Interviewer: The target is the ferredoxin subunit of nitrite reductase and ring-hydroxylating dioxygenase from Chromatiaceae: MEFHTVAHEGDIPPGTMKGVTIGRKQILVTNIDGDYFAIGNICTHFGGELDKGTLDGKVVTCRRHQAQFDVTTGECLARPAKKDEPAFEVKVEDGDILVGL

The starting antibody Fv, numbered sequentially along each chain, is: VH: QVQLVQSGAEVKKPGASVKVSCRASGYDFTSSEFSWVRQAPGQGLEWMGWILPRSGVTDYSQKLQGRVTMTTDTSTNTVYMELRTLQSDDTAVYYCARENYATPGQPPRRNEMVWGQGTTVTVSS VL: DVVMTQSPLSLPVTLGQPASISCRSSQSLIAANRITFLNWFQQGPGQSPRRLIYKVSNRDSGVPDRFSGSGSGTDFTLKISRVEAEDVGVYYCMQSGRRPPTFGGGTKVEIK

Predicted structure:
């Protein structure tokens, strides 16, 4: 697993999110009350970039199909028929936000 | 200064429904998460579900799926929990609880949880 | 579902003495970002629950510093450094990192 810098702490204020690309993977980074989380950015319901949707508390809603995911775990909230997003390690070092792949 | 005030006690017969209200004051209602937790007499706490008032998103315990509905009224800062097809083992004290999330462009709030006073629901024939 | 097992079920304590409550989860609570959503609640007689601890070791607003939480993975502990009369009641651990959130069975603390 390698860690990649995706942003500085000030780039993603609390209650906001940012889509980033690391190689071929699109990652959604969220800041929930000062804690950073990283999940897949491509809605598993076939399309839609989650960073273009809405974030309400810990729940992101896909703009296209209104699929809903808990950003802290990647779990799909519309069970049982829907697939979860992958969750990734995230840490802060020297003011930088890093995501592990 | 933050309060959650719940509706009064209810006595119901099996098969009926109950709708408990939880009125919030003092916080931005739409940046909140409200949870419902019940406690049968002499028993522990059981999570029932939560609702996000801004989006209306809910998540319910699998045990109660199909019988529970949580809704909000943002004009009165009130959350509702309706439990249908009541049975005797639904007799419990029902609590609402609130947590807030940070809102972009507003000062961070302290992480704290506030509970309502509880609503006793008794189901008996 | 994650099963939370508390011990002891009943804990008679002497005023001014320490108390310790254990909570064990059926699976690890470490999330991908290494945050653990393990909470502790206290419910005094006839009262609503209140949260004491969130994220293993952080005290909620207004909670006295005699309460502390620790642990990782599957094993967690709530400690009261010096029990006071108002500390009586039932204590619950609760995880909220895995769906659904689940509570422990409770530990009744009473003055002997």
């Amino acid at each position: 697993m390698e860690f990649h810098t995706v942003a500085h702490e000030g780039d993603i204020p609390p209650g906001t999110m940012k889509g980033v690309t690391i190689g071929r993977k699109q990652i959604l980074v969220t800041n929930i009350d000062g804690d950073y989380f990283a999940i897949g950015n491509i809605c598993t319901h076939f399309g839609g970039e989650l960073d273009k949707g809405t974030l309400d508390g810990k729940v992101v809603t896909c703009r296209r199909h209104q699929a809903q995911f808990d950003v802290t775990t990647g779990e799909c909230l519309a069970r049982p028929a829907k697939k979860d997003e992958p969750a990734f390690e995230v840490k802060v070092e020297d003011g930088d936000i890093l995501v592990g792949l | 200064q933050v309060q959650l005030v719940q509706s009064g006690a209810e006595v119901k017969k099996p098969g009926a429904s109950v709708k408990v209200s939880c009125r919030a004051s003092g916080y931005d209602f739409t940046s909140s998460e409200f949870s419902w937790v019940r406690q049968a007499p002499g028993q522990g706490l059981e999570w029932m579900g939560w609702i996000l008032p801004r989006s209306g998103v809910t998540d319910y315990s699998q045990k109660l799926q199909g019988r529970v509905t949580m809704t909000t009224d943002t004009s009165t800062n009130t959350v509702y929990m309706e439990l249908r097809t009541l049975q005797s083992d639904d007799t419990a004290v029902y609590y609402c609880a609130r947590e807030n999330y940070a809102t972009p462009g507003q000062p961070p709030r302290r992480n704290e949880m506030v509970w309502g006073q509880g609503t006793t629901v008794t189901v008996s024939s | 579902d994650v099963v939370m097992t508390q011990s002891p079920l009943s804990l008679p304590v002497t005023l001014g003495q320490p108390a310790s409550i254990s909570c064990r989860s059926s699976q690890s609570l470490i999330a991908a970002n290494r945050i653990t959503f393990l909470n502790w609640f206290q419910q005094g007689p006839g009262q609503s629950p209140r949260r004491l601890i969130y994220k293993v070791s952080n005290r909620d607003s207004g909670v006295p510093d005699r309460f502390s939480g620790s642990g990782s993975g599957t094993d967690f502990t709530l400690k009261i450094s010096r029990v006071e009369a108002e500390d009586v009641g039932v204590y619950y651990c609760m995880q909220s990192g895995r769906r659904p959130p689940t509570f422990g069975g409770g530990t009744k603390v009473e003055i002997k």

Designer: Every structure and binding effect here is computed, not measured.

Interviewer: Is binding gained or reduced with VL Ala31Lys + Ala32Trp + Ile35Val?

Designer: Gained, in the prediction, so this becomes the parent. In CDR-L1, Ala32 reaches only target Ala87, while the broad tryptophan also covers Thr73, Phe88 and Glu89. Val35 keeps target Asp35 and adds Phe37; Lys31 just grazes the surface. Wider coverage may help, but no single mutation can take the credit.

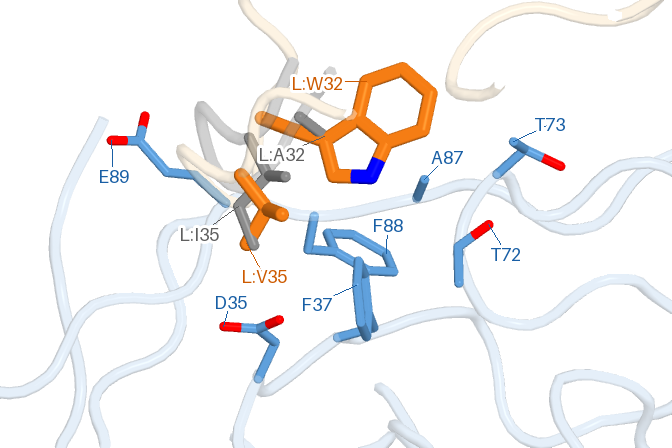
VL Ala32Trp + Ile35Val near target Asp35, Phe37 and Ala87 to Glu89, with old side chains gray, new ones orange and target residues blue. In every panel, a dashed line is a polar contact in that particular model; the text follows the consensus of the predictions, so the two can differ.

Interviewer: What's the binding outcome of VL Trp32Pro?

Designer: No meaningful predicted shift, and the parent stays. Of the tryptophan's target partners, proline keeps only Glu89, so the large ring appears dispensable.

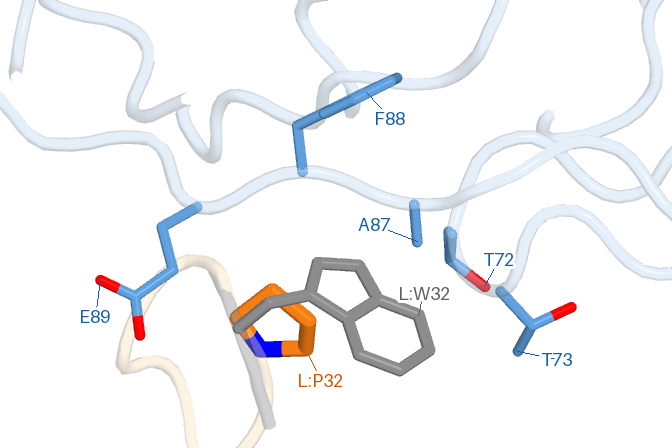
VL Trp32Pro beside target Thr73, Ala87, Phe88 and Glu89.

Interviewer: Does VH Gly105Asn + VL Trp32Pro weaken or strengthen the grip?

Designer: Neither; the modelled grip is essentially unchanged. Position 105 in CDR-H3 has no stable contact either way. Pro32 again gives up coverage, though here it forms a backbone hydrogen bond with target Val90.

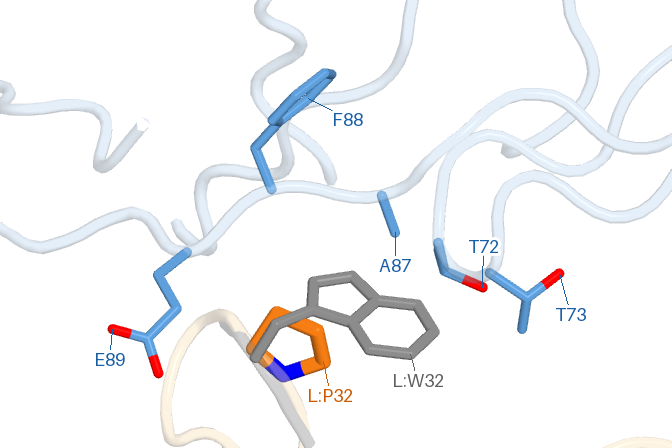
VL Trp32Pro with target Thr73 and Ala87 to Glu89.

Interviewer: What happens with VH Tyr101Phe + Arg109Lys + VL Asn33Thr?

Designer: Predicted binding stays level. In CDR-H3, Phe101 keeps target Gly57 but loses Ile32 and Lys58, while Lys109 preserves the salt bridge to target Asp33. VL Thr33 still lies against target Phe37. These conservative swaps seem tolerated together.

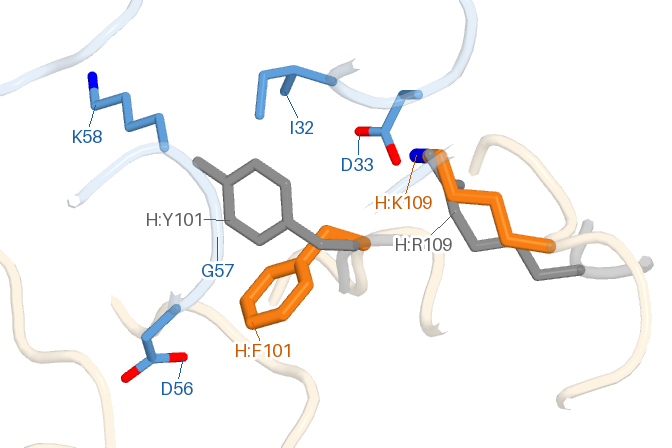
VH Tyr101Phe + Arg109Lys near target Ile32, Asp33, Gly57 and Lys58.

Interviewer: Is VH Arg54Thr + VL Phe37Leu + Gly97Met an improvement?

Designer: No, a large predicted regression. Thr54 still touches target Asp56, without a positive charge, and Met97, like glycine, only brushes target Thr73. VL Phe37 rests against the target's own Phe37, a contact leucine fails to hold. Losing that aromatic pairing is a plausible cause, though it isn't isolated.

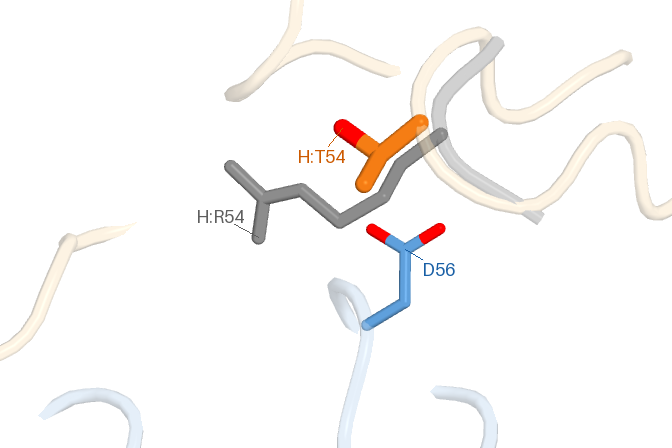
VH Arg54Thr beside target Asp56.

Interviewer: Compared with the parent, does VL Asn33His bind better?

Designer: No, computed binding is on a par. Histidine keeps the contact with target Phe37 and adds a hydrogen bond to the backbone of target Thr72, to no evident benefit.

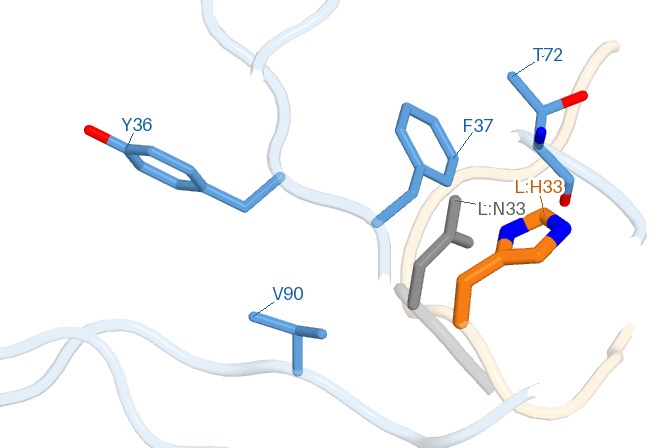
VL Asn33His among target Tyr36, Phe37, Thr72 and Val90.

Interviewer: Is binding gained or reduced with VH Leu52Tyr + VL Lys55Tyr?

Designer: Sharply reduced in the prediction, with no reliable binding arrangement to inspect. In the parent, Leu52 in CDR-H2 nestles against target Asp56 and Val59, and Lys55 in CDR-L2 pairs with target Asp35. Tyrosine might crowd the first site and cannot supply the charge at the second.

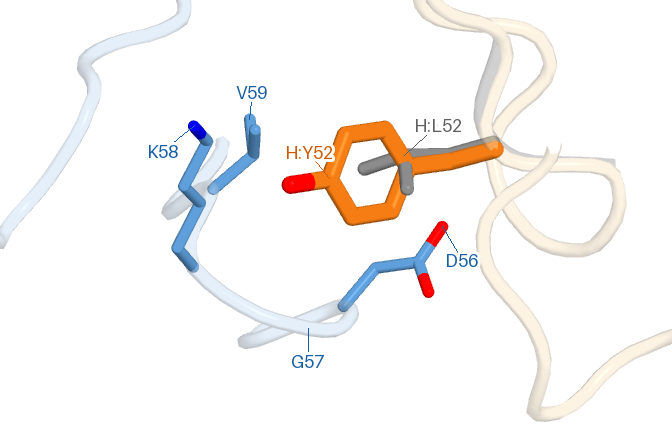
VH Leu52Tyr laid onto the parent's pose, near target Asp56 to Val59.

Interviewer: What's the outcome of VH Arg54Tyr + VL Lys55Arg?

Designer: A large predicted reduction, again without a trustworthy pose. The parent uses these positions against target Asp56 and Asp35. Arginine retains the lysine's charge, so perhaps its shape fits poorly, or the tyrosine is responsible.

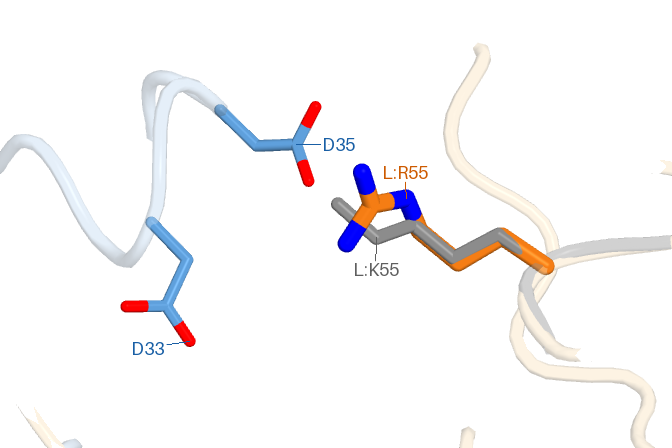
VL Lys55Arg laid onto the parent's pose, near target Asp33 and Asp35.

Interviewer: Does VH Ala102Glu + VL Arg34Lys + Arg99Met weaken or strengthen the grip?

Designer: It weakens the modelled grip greatly, and the antibody shifts. Glu102 keeps alanine's backbone hydrogen bond to target Asp33 but sets a negative charge beside that acid. Lys34 loses the salt bridge to target Glu89, and Met99 scarcely reaches target Glu75. All three plausibly make a poorer match for an acidic surface.

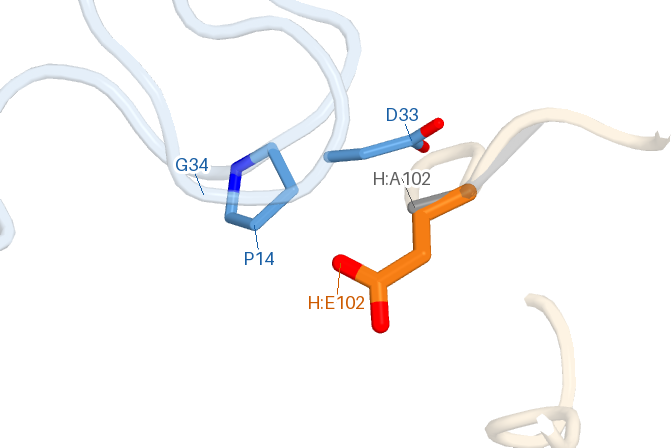
VH Ala102Glu near target Pro14, Asp33 and Gly34.

Interviewer: What happens with VH Arg54Lys + VL Phe37Glu?

Designer: Predicted binding deteriorates. Lys54 preserves both the charge and the contact with target Asp56. Glu37 loses hold of target Phe37, as does VL Val35, which again suggests that this patch prefers an aromatic partner.

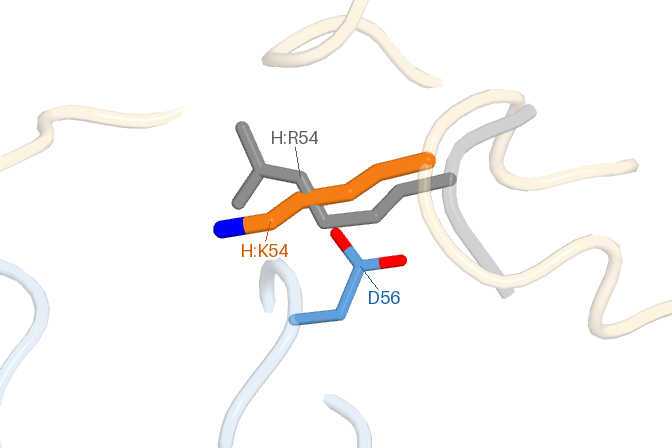
VH Arg54Lys beside target Asp56.

Interviewer: Is VH Leu52Thr + Arg109Tyr + VL Phe37Tyr an improvement?

Designer: No, a severe predicted regression, with the pose left uncertain. The mutations shrink the side chain on target Val59, remove a charge paired with target Asp33 and add a hydroxyl near target Phe37. Their effects can't be separated.

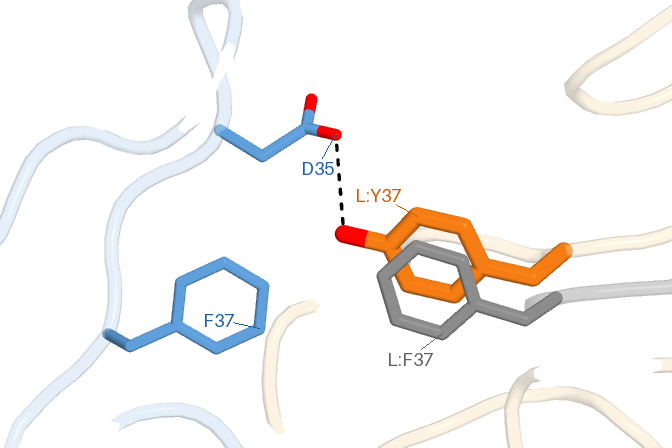
VL Phe37Tyr laid beside target Asp35 and Phe37.

Interviewer: Against the parent, does VL Lys31Leu improve binding?

Designer: No, it's predicted to be comparable. Lysine skims target Thr72 and Thr73, and leucine skims target Phe37. VL Val35's contacts and VH Arg109's salt bridge drop away without apparent cost.

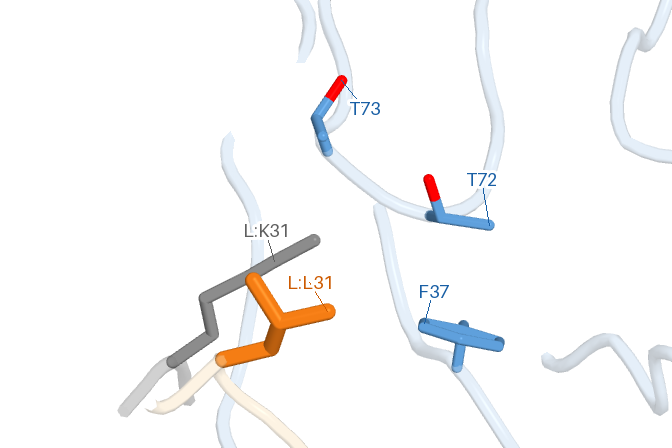
VL Lys31Leu near target Phe37, Thr72 and Thr73.

Interviewer: Is binding gained or reduced with VH Ser55Gln?

Designer: Greatly reduced, by prediction. Serine sits against target Asp56, hydrogen bonding through both backbone and side chain. The longer glutamine bonds to target Thr61 and Gln68 instead, and VH Leu52 also loses Asp56. The short-range fit around that aspartate seems to matter more than the replacement bonds.

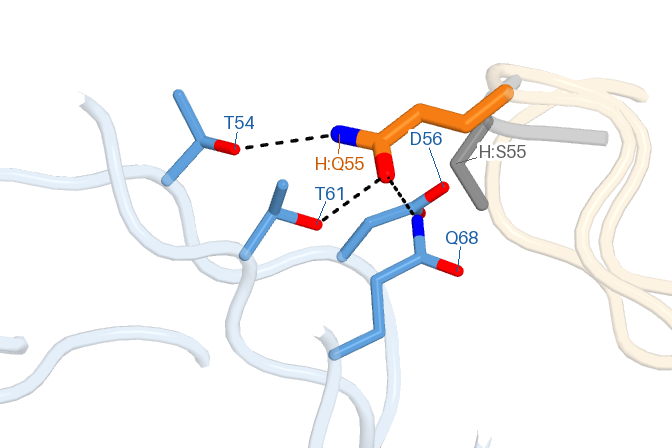
VH Ser55Gln with target Thr54, Asp56, Thr61 and Gln68.

Interviewer: What's the outcome of VH Asn100His?

Designer: A predicted improvement, and the new parent. Both residues hardly touch target Asp33, so direct contact doesn't explain it. Neighbouring VH Tyr101 trades target Ile32 and Lys58 for a hydrogen bond to Asp56, hinting at an indirect effect on CDR-H3.

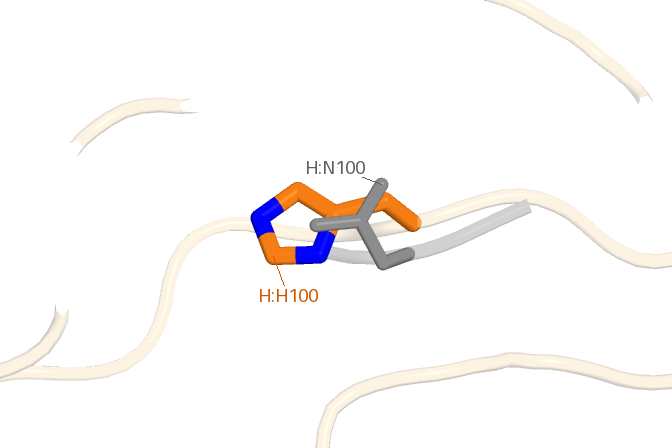
VH Asn100His, with no target residue close enough to draw.

Interviewer: Does VH Asp59Gly + Tyr101Asp + VL Asn33Ser weaken or strengthen the grip?

Designer: It's expected to weaken it considerably. Position 59 gives up only a marginal contact with target Leu77, and Ser33 keeps target Phe37 while losing a bond to the Tyr36 backbone. Asp101 loses target Asp56 and Gly57, and nearby VH Ala102 and Pro104 lose contacts too. Replacing a ring with an acid near Asp56 is the likeliest cause.

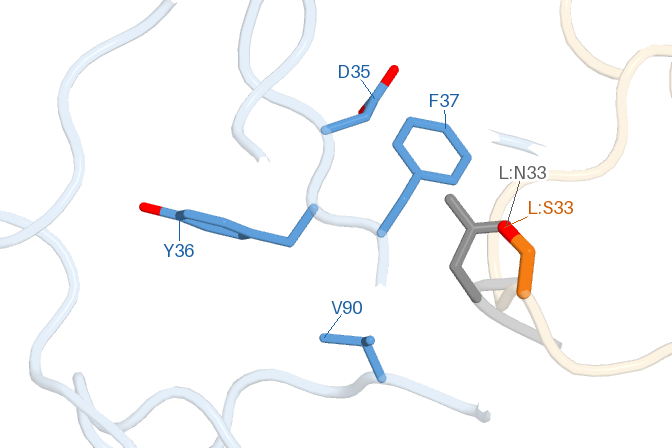
VL Asn33Ser near target Asp35, Tyr36, Phe37 and Val90.

Interviewer: What happens with VL Lys31Asn?

Designer: Modelled binding declines. Neither residue does more than graze the target, though VL Trp32 loses target Thr73 and VH Tyr101 loses target Asp56. Leucine was tolerated here earlier, so lost charge alone is an unconvincing explanation, and the cause is unclear.

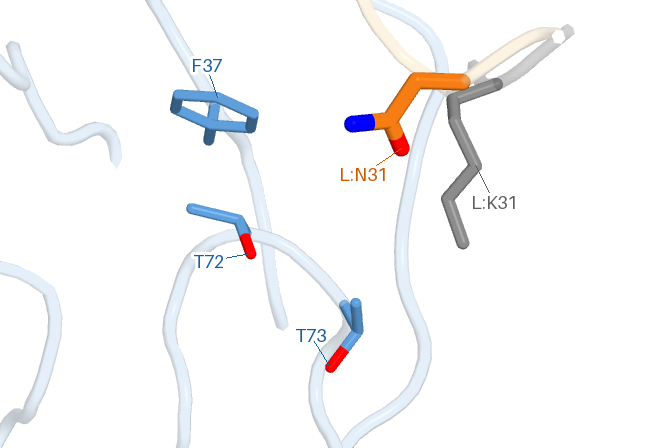
VL Lys31Asn near target Phe37, Thr72 and Thr73.

Interviewer: Is VH Glu99Arg + VL Arg34Ile an improvement?

Designer: Yes, a predicted improvement, and it's kept. VH Glu99 has no stable contact, whereas arginine forms a salt bridge with target Asp33. VL Ile34 stays off the target, giving up a salt bridge to Glu89 but also a like-charge encounter with Lys91. Either mutation could help. VH Tyr101 returns to target Ile32 and Lys58, so its bond to Asp56 seems optional.

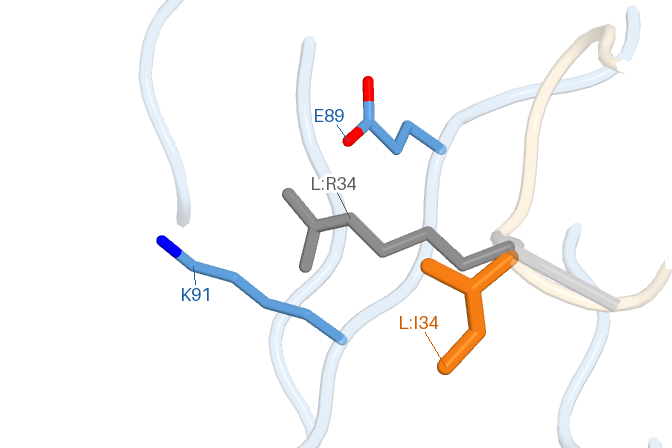
VL Arg34Ile near target Glu89 and Lys91.

Interviewer: Which design is best overall?

Designer: That one, predicted to bind far better than the start, with a confidently modelled interface. It carries VH Glu99Arg + Asn100His and VL Ala31Lys + Ala32Trp + Arg34Ile + Ile35Val: VH: QVQLVQSGAEVKKPGASVKVSCRASGYDFTSSEFSWVRQAPGQGLEWMGWILPRSGVTDYSQKLQGRVTMTTDTSTNTVYMELRTLQSDDTAVYYCARRHYATPGQPPRRNEMVWGQGTTVTVSS VL: DVVMTQSPLSLPVTLGQPASISCRSSQSLIKWNIVTFLNWFQQGPGQSPRRLIYKVSNRDSGVPDRFSGSGSGTDFTLKISRVEAEDVGVYYCMQSGRRPPTFGGGTKVEIK

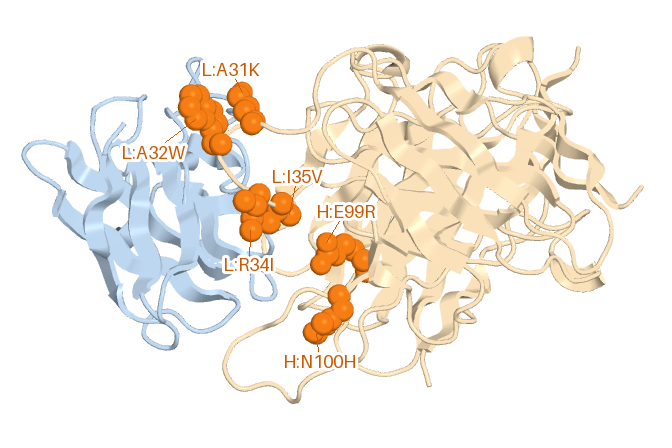
The final complex, target pale blue and binder pale orange, with mutated side chains as orange spheres.

Interviewer: What does this target want from a binder?

Designer: The predictions favor a close fit around target Asp56, most clearly from the small, hydrogen-bonding VH Ser55, flanked by Arg54 and Leu52. VH Trp50 and Val57 offer nonpolar surface to target Val59, though neither is varied. Positive side chains face the target's acids: VH Arg99 at Asp33, VL Lys55 at Asp35 and VL Arg99 at Glu75. Aromatic rings appear to suit VH 101, by target Gly57, and VL 37, where phenylalanine meets target Phe37. VL 32 and 33 are more forgiving.

The predictions argue against glutamine at VH 55 and asparagine at VL 31. Less certainly, since these mutations come in groups, they disfavor acids at VH 101 or 102 and replacing VH Leu52, VH Arg54, VL Phe37 or VL Lys55.